# Antibody design against the adapter protein ClpS

The site on ClpS, the ATP-dependent Clp protease adapter protein from the Rhizobium/Agrobacterium group, poses a problem of mixed chemistry. Acidic and basic side chains lie beside aromatic rings, prolines and exposed backbone, so an antibody must cover nonpolar surface while accommodating polar groups. All structures and outcomes here are computed predictions, and none comes from an experiment.

Target sequence: MSDNETNLKPKLKIKPKLERPKLHKVILINDDYTPRDFVTLVLKAVFYMSEETGYRMMMTAHKLGTCVILVCAHDIAETKAKEATDLGKEAGFPLMFTTEPEE

Starting antibody Fv: VH: QVQLVQSGPEVKKPGTSMKISCKASGFTFTKLAIQWVRQARGQRLEWIGWIYAKDGKTNYAQKFQERVTITRDMSTSTAYMELSSLRSEDTAVYYCAALIPSEDDKYYWGQGTLVTVSS VL: DIQMTQSPSSLSASVGDRVTITCRASQSIYSLLNWYQQKPGRAPKLLIYAASNLQSGVPSRFSGSGSGTDFTLTISSLQPEDFATYYCQQFFSARRTFGQGTKLEIK

Backbone model:
Amino acid sequence: MSDNETNLKPKLKIKPKLERPKLHKVILINDDYTPRDFVTLVLKAVFYMSEETGYRMMMTAHKLGTCVILVCAHDIAETKAKEATDLGKEAGFPLMFTTEPEE
Amino acid sequence: QVQLVQSGPEVKKPGTSMKISCKASGFTFTKLAIQWVRQARGQRLEWIGWIYAKDGKTNYAQKFQERVTITRDMSTSTAYMELSSLRSEDTAVYYCAALIPSEDDKYYWGQGTLVTVSS
Amino acid sequence: DIQMTQSPSSLSASVGDRVTITCRASQSIYSLLNWYQQKPGRAPKLLIYAASNLQSGVPSRFSGSGSGTDFTLTISSLQPEDFATYYCQQFFSARRTFGQGTKLEIK
Repeated sequence: MSDNETNLKPKLKIKPKLERPKLHKVILINDDYTPRDFVTLVLKAVFYMSEETGYRMMMTAHKLGTCVILVCAHDIAETKAKEATDLGKEAGFPLMFTTEPEE
Repeated sequence: QVQLVQSGPEVKKPGTSMKISCKASGFTFTKLAIQWVRQARGQRLEWIGWIYAKDGKTNYAQKFQERVTITRDMSTSTAYMELSSLRSEDTAVYYCAALIPSEDDKYYWGQGTLVTVSS
Repeated sequence: DIQMTQSPSSLSASVGDRVTITCRASQSIYSLLNWYQQKPGRAPKLLIYAASNLQSGVPSRFSGSGSGTDFTLTISSLQPEDFATYYCQQFFSARRTFGQGTKLEIK
């Protein structure tokens, strides 16, 4: 056995910096059929917004096509987006919330 | 302003089908949801179903699910409602109504079409 | 489907009376309820949007209130032109439903 192969010096091991988990956006997608007050209701019920904030977010999506509702951990973003979209589906509306990474 | 013009009155025998039209103007047709409502003499308003003009997707009341077909023709900005296997209780005035949900959440009504089903 | 029950089914009242019509939903619809007025031979006319919002051009004697399952339409001082049938309609679900209507007759 070669002692040279075992290298007796202690080495300071620097762990690679762990990347923070990427945050994800929850995005409200505008559509032409879901009533404004229903969208506001979903924002209040799922995202715990006030009436005023929910209305403002809904109007942003109406005017700009989309609105970022929340930025959070991936699993939370997907759960919230699905919950909100499912409320629309259950009511018969094409309401959609999506997620994408925040880059 | 949205304007809806419906086809004229019809007299039908039981067991046949009827198809009425609703021509929309005064707004971008692809942004409309066209809904159908009927009212028999002295009776309540009944919601039948709707169509999204843009993609043609429909939603029907459970009562009518097996007998109603709602369609549209984008080239003529016209929605259609067909009701099959007609019965005397289908005698009613049929209304179309347009909704612009994302902009004003209000209905704009057609003039109504009387359909009489008698033997 | 969501059932909408109106009360009363009909009533007679005199000019100047205060009239109250109620509508009950079979489940919570929050405030997503409209009130319509319909005169014989005509399409319905929207009076109250989302439980309490008075439509433009509708007289201020009309008002709406309620949320959840219980809703009220009030006419504070009845006028002769208010003879009509009144309907509530929920828009919480795309499968919209109407109440059975309340026929208001003027004495």

The prefixes H: and L: mark the antibody's heavy and light chains, and residues without a prefix belong to ClpS. Numbering is sequential along each chain. The starting design is the current lead until a candidate outranks it.

## Candidates

1. With L:Phe92 to Val, the candidate scores far below the current lead. The CDR-L3 phenylalanine rests against Phe38 and Leu41, whereas the valine variant cannot be placed reliably on the target. Valine is probably too short to cover this hydrophobic patch.

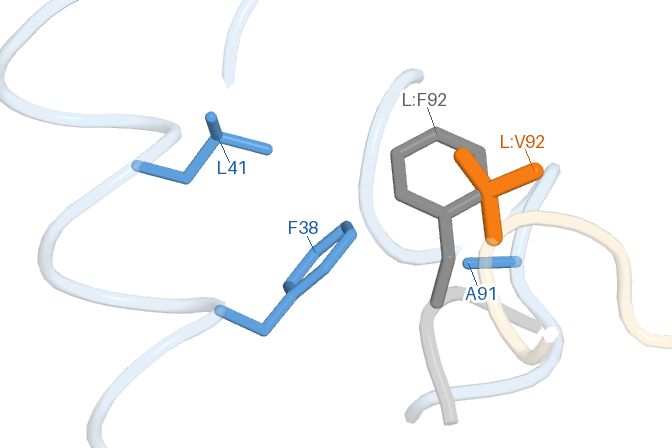
L:Phe92 to Val near Phe38, Leu41 and Ala91, with the old side chain gray, the new one orange and target residues blue. Each close-up shows one of several predicted models, with close polar atoms joined by dashes; the text follows the consensus of the predictions, so the two can differ.

2. H:Ser102 to Thr and H:Asp105 to Lys together are predicted to be very harmful. In the lead's CDR-H3, the serine touches Asp32 and its backbone hydrogen-bonds to Arg36. The aspartate lies against Pro35 and Arg36 and bonds to the Arg36 backbone, despite the nearby negative charge of Asp37. The candidate yields no dependable structure to compare.

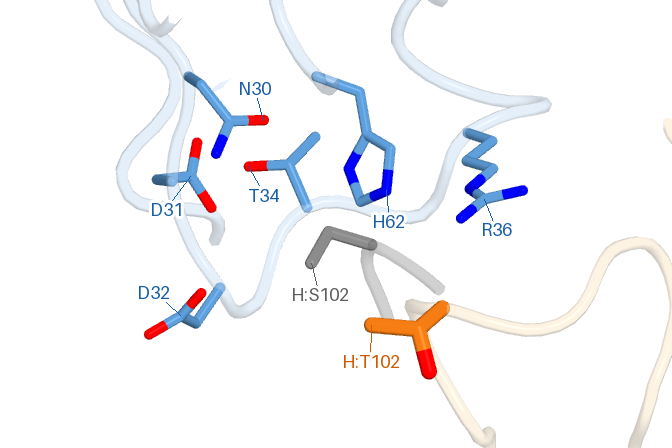
H:Ser102 to Thr, with Asp32, Thr34, Arg36 and His62 among the surrounding residues.

3. Pairing H:Ser102 to Thr with H:Asp105 to Val ranks lower than the lead. Threonine only grazes Arg36 and valine only grazes Pro35, and both positions lose their hydrogen bonds. New contacts from H:Tyr52 to the Phe93 backbone and from H:Glu103 to Arg36 do not compensate. Candidate 2 differs only in having lysine at H:105, so its larger drop may reflect repulsion from Arg36.

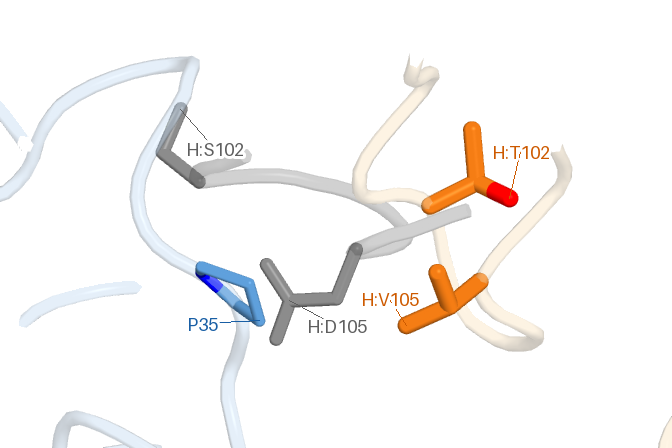
H:Ser102 to Thr and H:Asp105 to Val near Pro35, with the old binder superimposed on the new pose.

4. The modelled interface deteriorates sharply with H:Ser102 to Leu and L:Tyr30 to Ser. One replacement puts a bulky nonpolar group where serine meets Asp32 and Arg36, and the other removes a CDR-L1 ring that covers Leu41. No trustworthy complex emerges, and either change could be responsible.

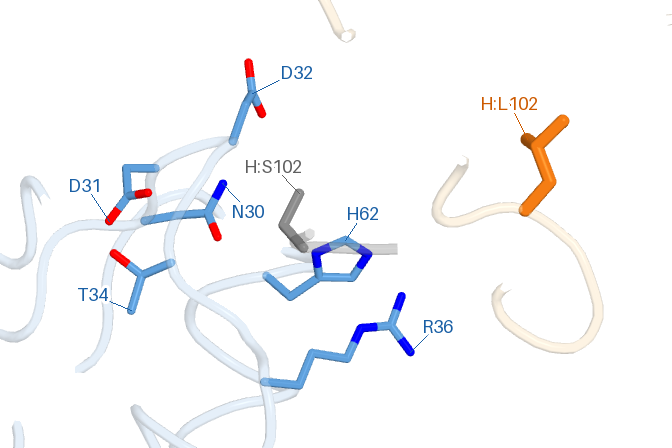
H:Ser102 to Leu near Asp32, Arg36 and His62, with the variant superimposed on the earlier design's pose.

5. Predicted affinity is lower for H:Pro101 to Gly. This CDR-H3 proline fits against Asp32, Tyr33, Thr34 and Pro35, a stretch that glycine merely brushes. H:Ala33 also loses Tyr33, although H:Lys54 settles against it and H:Trp50 reaches Gly92. The proline ring likely supplies both contact surface and loop rigidity.

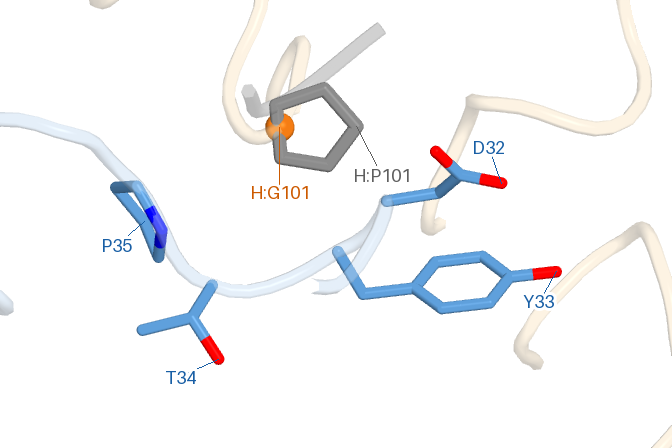
H:Pro101 to Gly beside Asp32, Tyr33, Thr34 and Pro35.

6. H:Pro101 to Ala with L:Phe91 to Leu scores below the lead. Alanine keeps Tyr33 and Thr34 but gives up Asp32 and Pro35. In CDR-L3, leucine loses the phenylalanine's contact with Pro35 and hardly reaches Ala91. Uncovering Pro35 may outweigh gains elsewhere at Gly92 and Asp37.

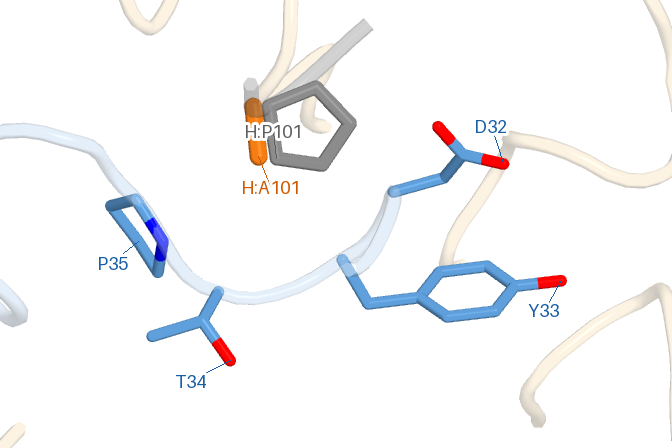
H:Pro101 to Ala beside the target loop from Asp32 to Pro35.

7. The candidate carrying L:Asn53 to Arg and L:Phe92 to Leu ranks lower. In CDR-L2, arginine forms a salt bridge with Asp37, where asparagine has no consistent partner. Leucine, however, leaves Phe38 and Leu41 and only skims Leu87, Glu90 and Ala91. Losing the aromatic ring is the likelier cost, in keeping with candidate 1.

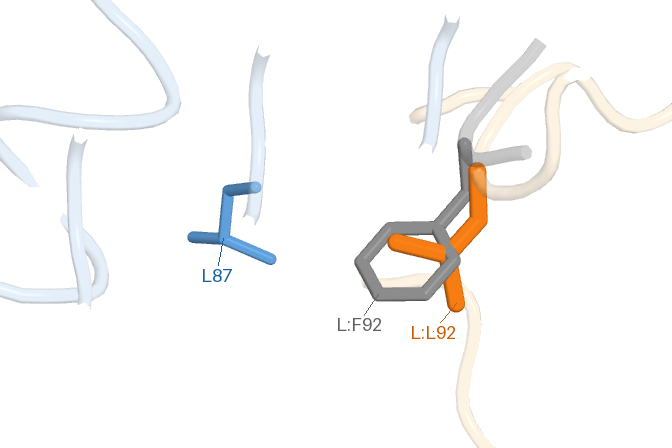
L:Phe92 to Leu near Leu87, with the old binder superimposed on the new pose.

8. Combining H:Leu32 to Glu with L:Tyr30 to Gly gives much lower predicted affinity. The CDR-H1 leucine makes only marginal contact with Tyr33, while the tyrosine lies on Leu41. The candidate's placement is too uncertain to assign contacts. Like candidate 4, it lacks the L:Tyr30 ring, but neither isolates that loss.

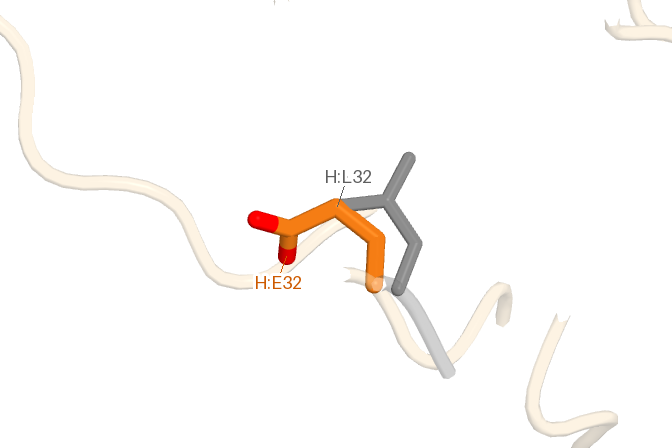
H:Leu32 to Glu superimposed on the earlier design's pose, with no target residue close enough to draw.

9. L:Leu32 to Ile is predicted to be harmless, ranking about level with the lead, and is not carried forward. This CDR-L1 position keeps Phe38 and trades Asp37 for Leu41. Elsewhere, contacts form with Gly92, Leu87 and Glu90, while H:Ala33 loses Tyr33. A hydrophobic side chain of the same size apparently serves equally well.

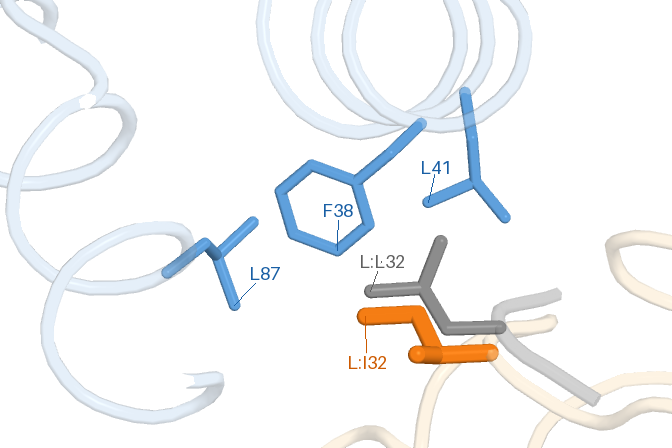
L:Leu32 to Ile near Phe38, Leu41 and Leu87, with the old binder superimposed on the new pose.

10. With H:Tyr52 to Arg and L:Tyr49 to Pro, the modelled interface improves greatly, and this candidate becomes the current lead. The CDR-H2 arginine keeps the tyrosine's contact with Tyr33 but not with Pro94. The framework proline still touches Asp37 but loses the hydrogen bond to it. Meanwhile H:Trp50 gains Gly92, L:Tyr30 gains Leu87 and L:Phe92 gains Glu90. Those gains also appear in candidate 9 without benefit, so the contacts do not readily explain the improvement. Added positive charge may suit this acidic site, but neither replacement is tested alone.

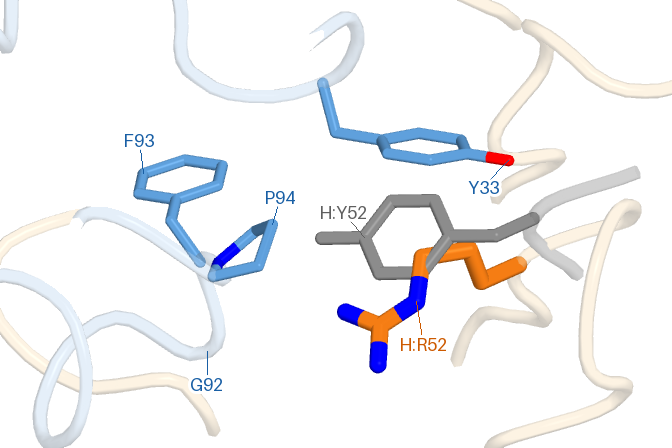
H:Tyr52 to Arg among Tyr33, Gly92, Phe93 and Pro94.

11. H:Leu32 to Trp plus H:Asp104 to Gly scores above the lead, and both replacements are carried forward. Tryptophan, like leucine, scarcely meets Tyr33. Glycine in CDR-H3 gives up a salt bridge with Arg36 for a faint contact, while H:Lys54 comes to rest against Tyr33. These changes offer no clear explanation, though glycine might let the loop relax.

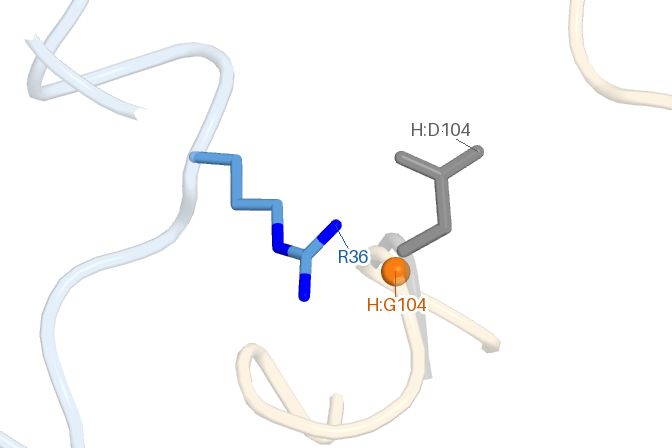
H:Asp104 to Gly beside Arg36.

12. The pair H:Pro101 to Gln and H:Asp105 to Met ranks far lower than the current lead. Glutamine hydrogen-bonds to the backbone of Thr34 and Arg36 but lacks proline's close fit against Asp32, Tyr33 and Thr34. Methionine lies along Pro35, Arg36 and Asp37 without aspartate's hydrogen bonds to the backbone of the last two. A bond that L:Asn53 makes to Asp37 in this lead also disappears. The new contacts seem a poor exchange for the ring and the carboxylate.

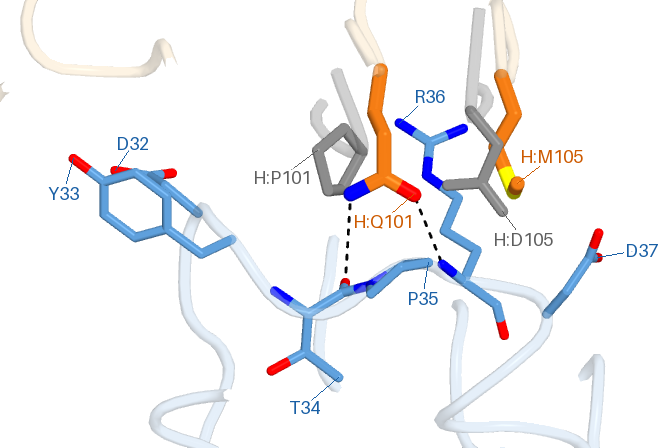
H:Pro101 to Gln and H:Asp105 to Met along the target segment from Asp32 to Asp37.

13. Predicted affinity is far lower with H:Lys31 to Leu and L:Ser93 to Pro. The CDR-H1 lysine forms a salt bridge with Asp32, and the CDR-L3 serine lightly touches Glu90 and Ala91. Leucine cannot pair charges, and proline could distort its loop, but without a reliable model of the complex both explanations are tentative.

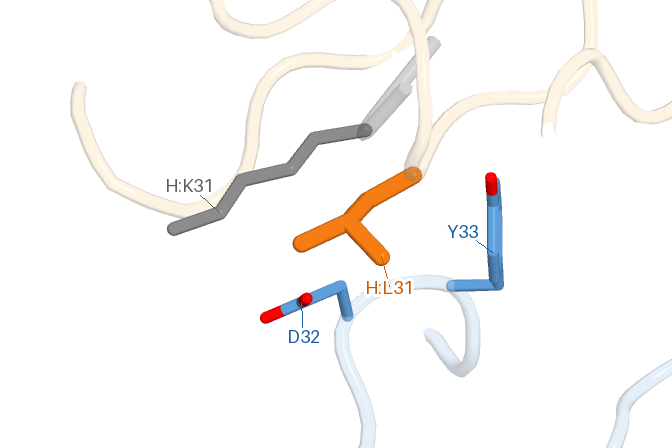
H:Lys31 to Leu near Asp32 and Tyr33, with the variant superimposed on the earlier design's pose.

14. On its own, L:Asn53 to Arg is predicted to be helpful, and the candidate becomes the current lead. Asparagine's hydrogen bond to Asp37 gives way to a salt bridge and close contact with the same residue. Charge complementarity is the probable benefit. Although the background differs, this supports attributing candidate 7's decline to the loss of L:Phe92.

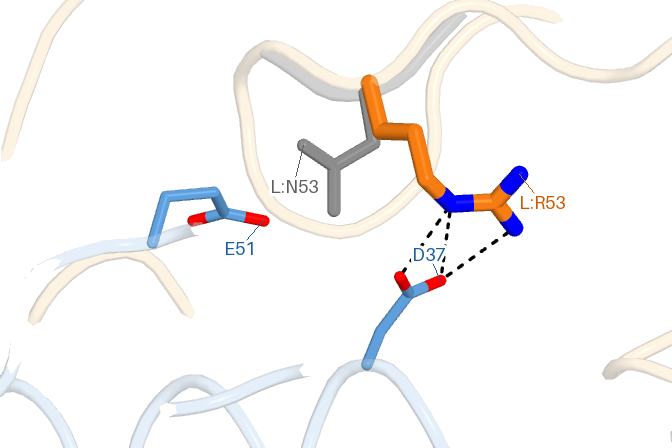
L:Asn53 to Arg with Asp37 and Glu51.

15. H:Asp105 to Trp with L:Ala94 to Tyr scores far below the lead. Tryptophan retains only Pro35 and loses the hydrogen bonds to the Arg36 and Asp37 backbone. Nearby, H:Pro101 loses Thr34, Pro35 and its bond to Arg36, suggesting that the bulky ring displaces CDR-H3. The CDR-L3 tyrosine keeps a backbone hydrogen bond with Glu90 but drops alanine's contact with Ala91, so it may also contribute.

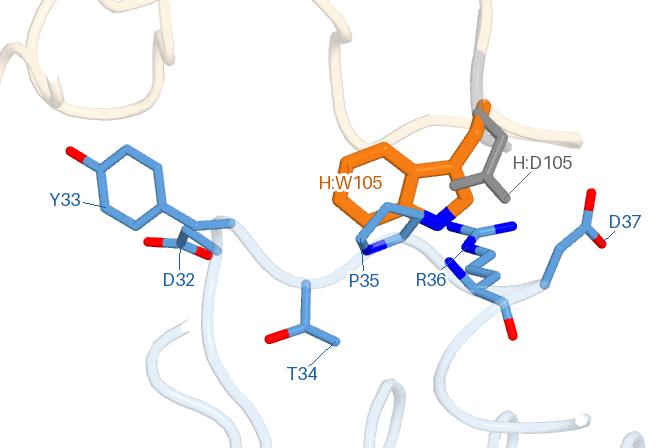
H:Asp105 to Trp beside the target segment from Asp32 to Asp37.

16. For L:Phe91 to Ser, the modelled interface deteriorates. In the current lead this ring nestles against Phe38 and Phe93, whereas serine makes only a glancing contact with Ala91. A small polar side chain presumably leaves the aromatic patch uncovered.

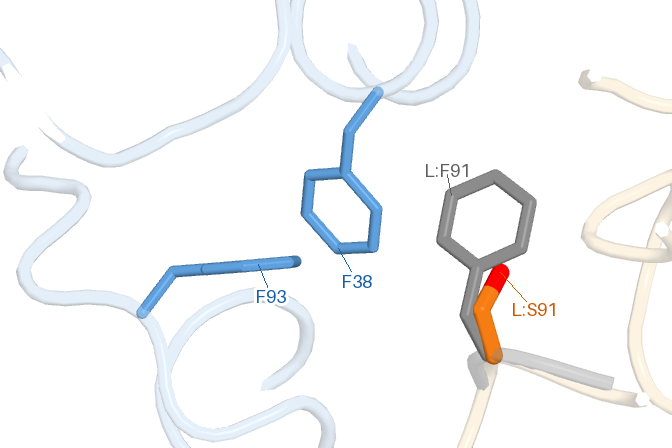
L:Phe91 to Ser beside Phe38 and Phe93.

## Final design

Candidate 14 is the best overall and ranks far higher than the starting design. It carries H:Leu32 to Trp, H:Tyr52 to Arg, H:Asp104 to Gly, L:Tyr49 to Pro and L:Asn53 to Arg, and its interface is predicted with confidence.

Final sequence: VH: QVQLVQSGPEVKKPGTSMKISCKASGFTFTKWAIQWVRQARGQRLEWIGWIRAKDGKTNYAQKFQERVTITRDMSTSTAYMELSSLRSEDTAVYYCAALIPSEGDKYYWGQGTLVTVSS VL: DIQMTQSPSSLSASVGDRVTITCRASQSIYSLLNWYQQKPGRAPKLLIPAASRLQSGVPSRFSGSGSGTDFTLTISSLQPEDFATYYCQQFFSARRTFGQGTKLEIK

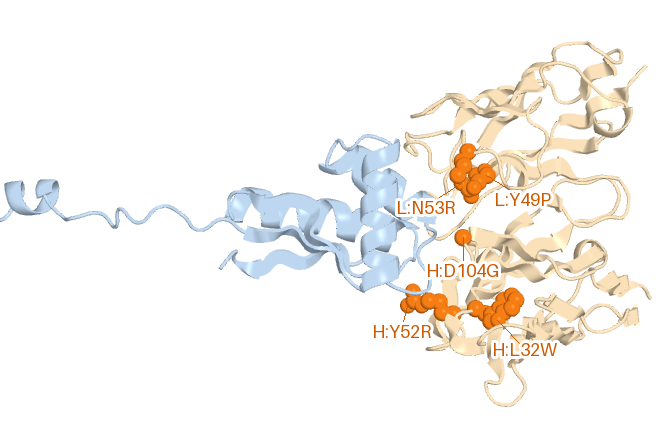
The whole final complex, with ClpS pale blue, the antibody pale orange and side chains that differ from the start as orange spheres.

## What the predictions favor

Along Asp32 to Asp37, the predictions favor a close fit and hydrogen bonds to the target backbone. That means proline at H:101 and aspartate at H:105, even with Asp37 nearby. Over Phe38, Leu41 and Phe93 and their neighbors, they favor phenylalanines at L:91 and L:92, with leucine or isoleucine at L:32. Arginine at L:53, paired with Asp37, is the only improvement isolated by a single replacement. H:Arg52 with L:Pro49, and H:Trp32 with H:Gly104, are supported only as pairs.

The predictions argue against shrinking the CDR-L3 rings, replacing H:Pro101, or putting a positive or hydrophobic side chain at H:105. They also favor retaining H:Lys31, H:Ser102 and L:Tyr30, though that evidence, like the evidence for H:105, comes only from paired replacements.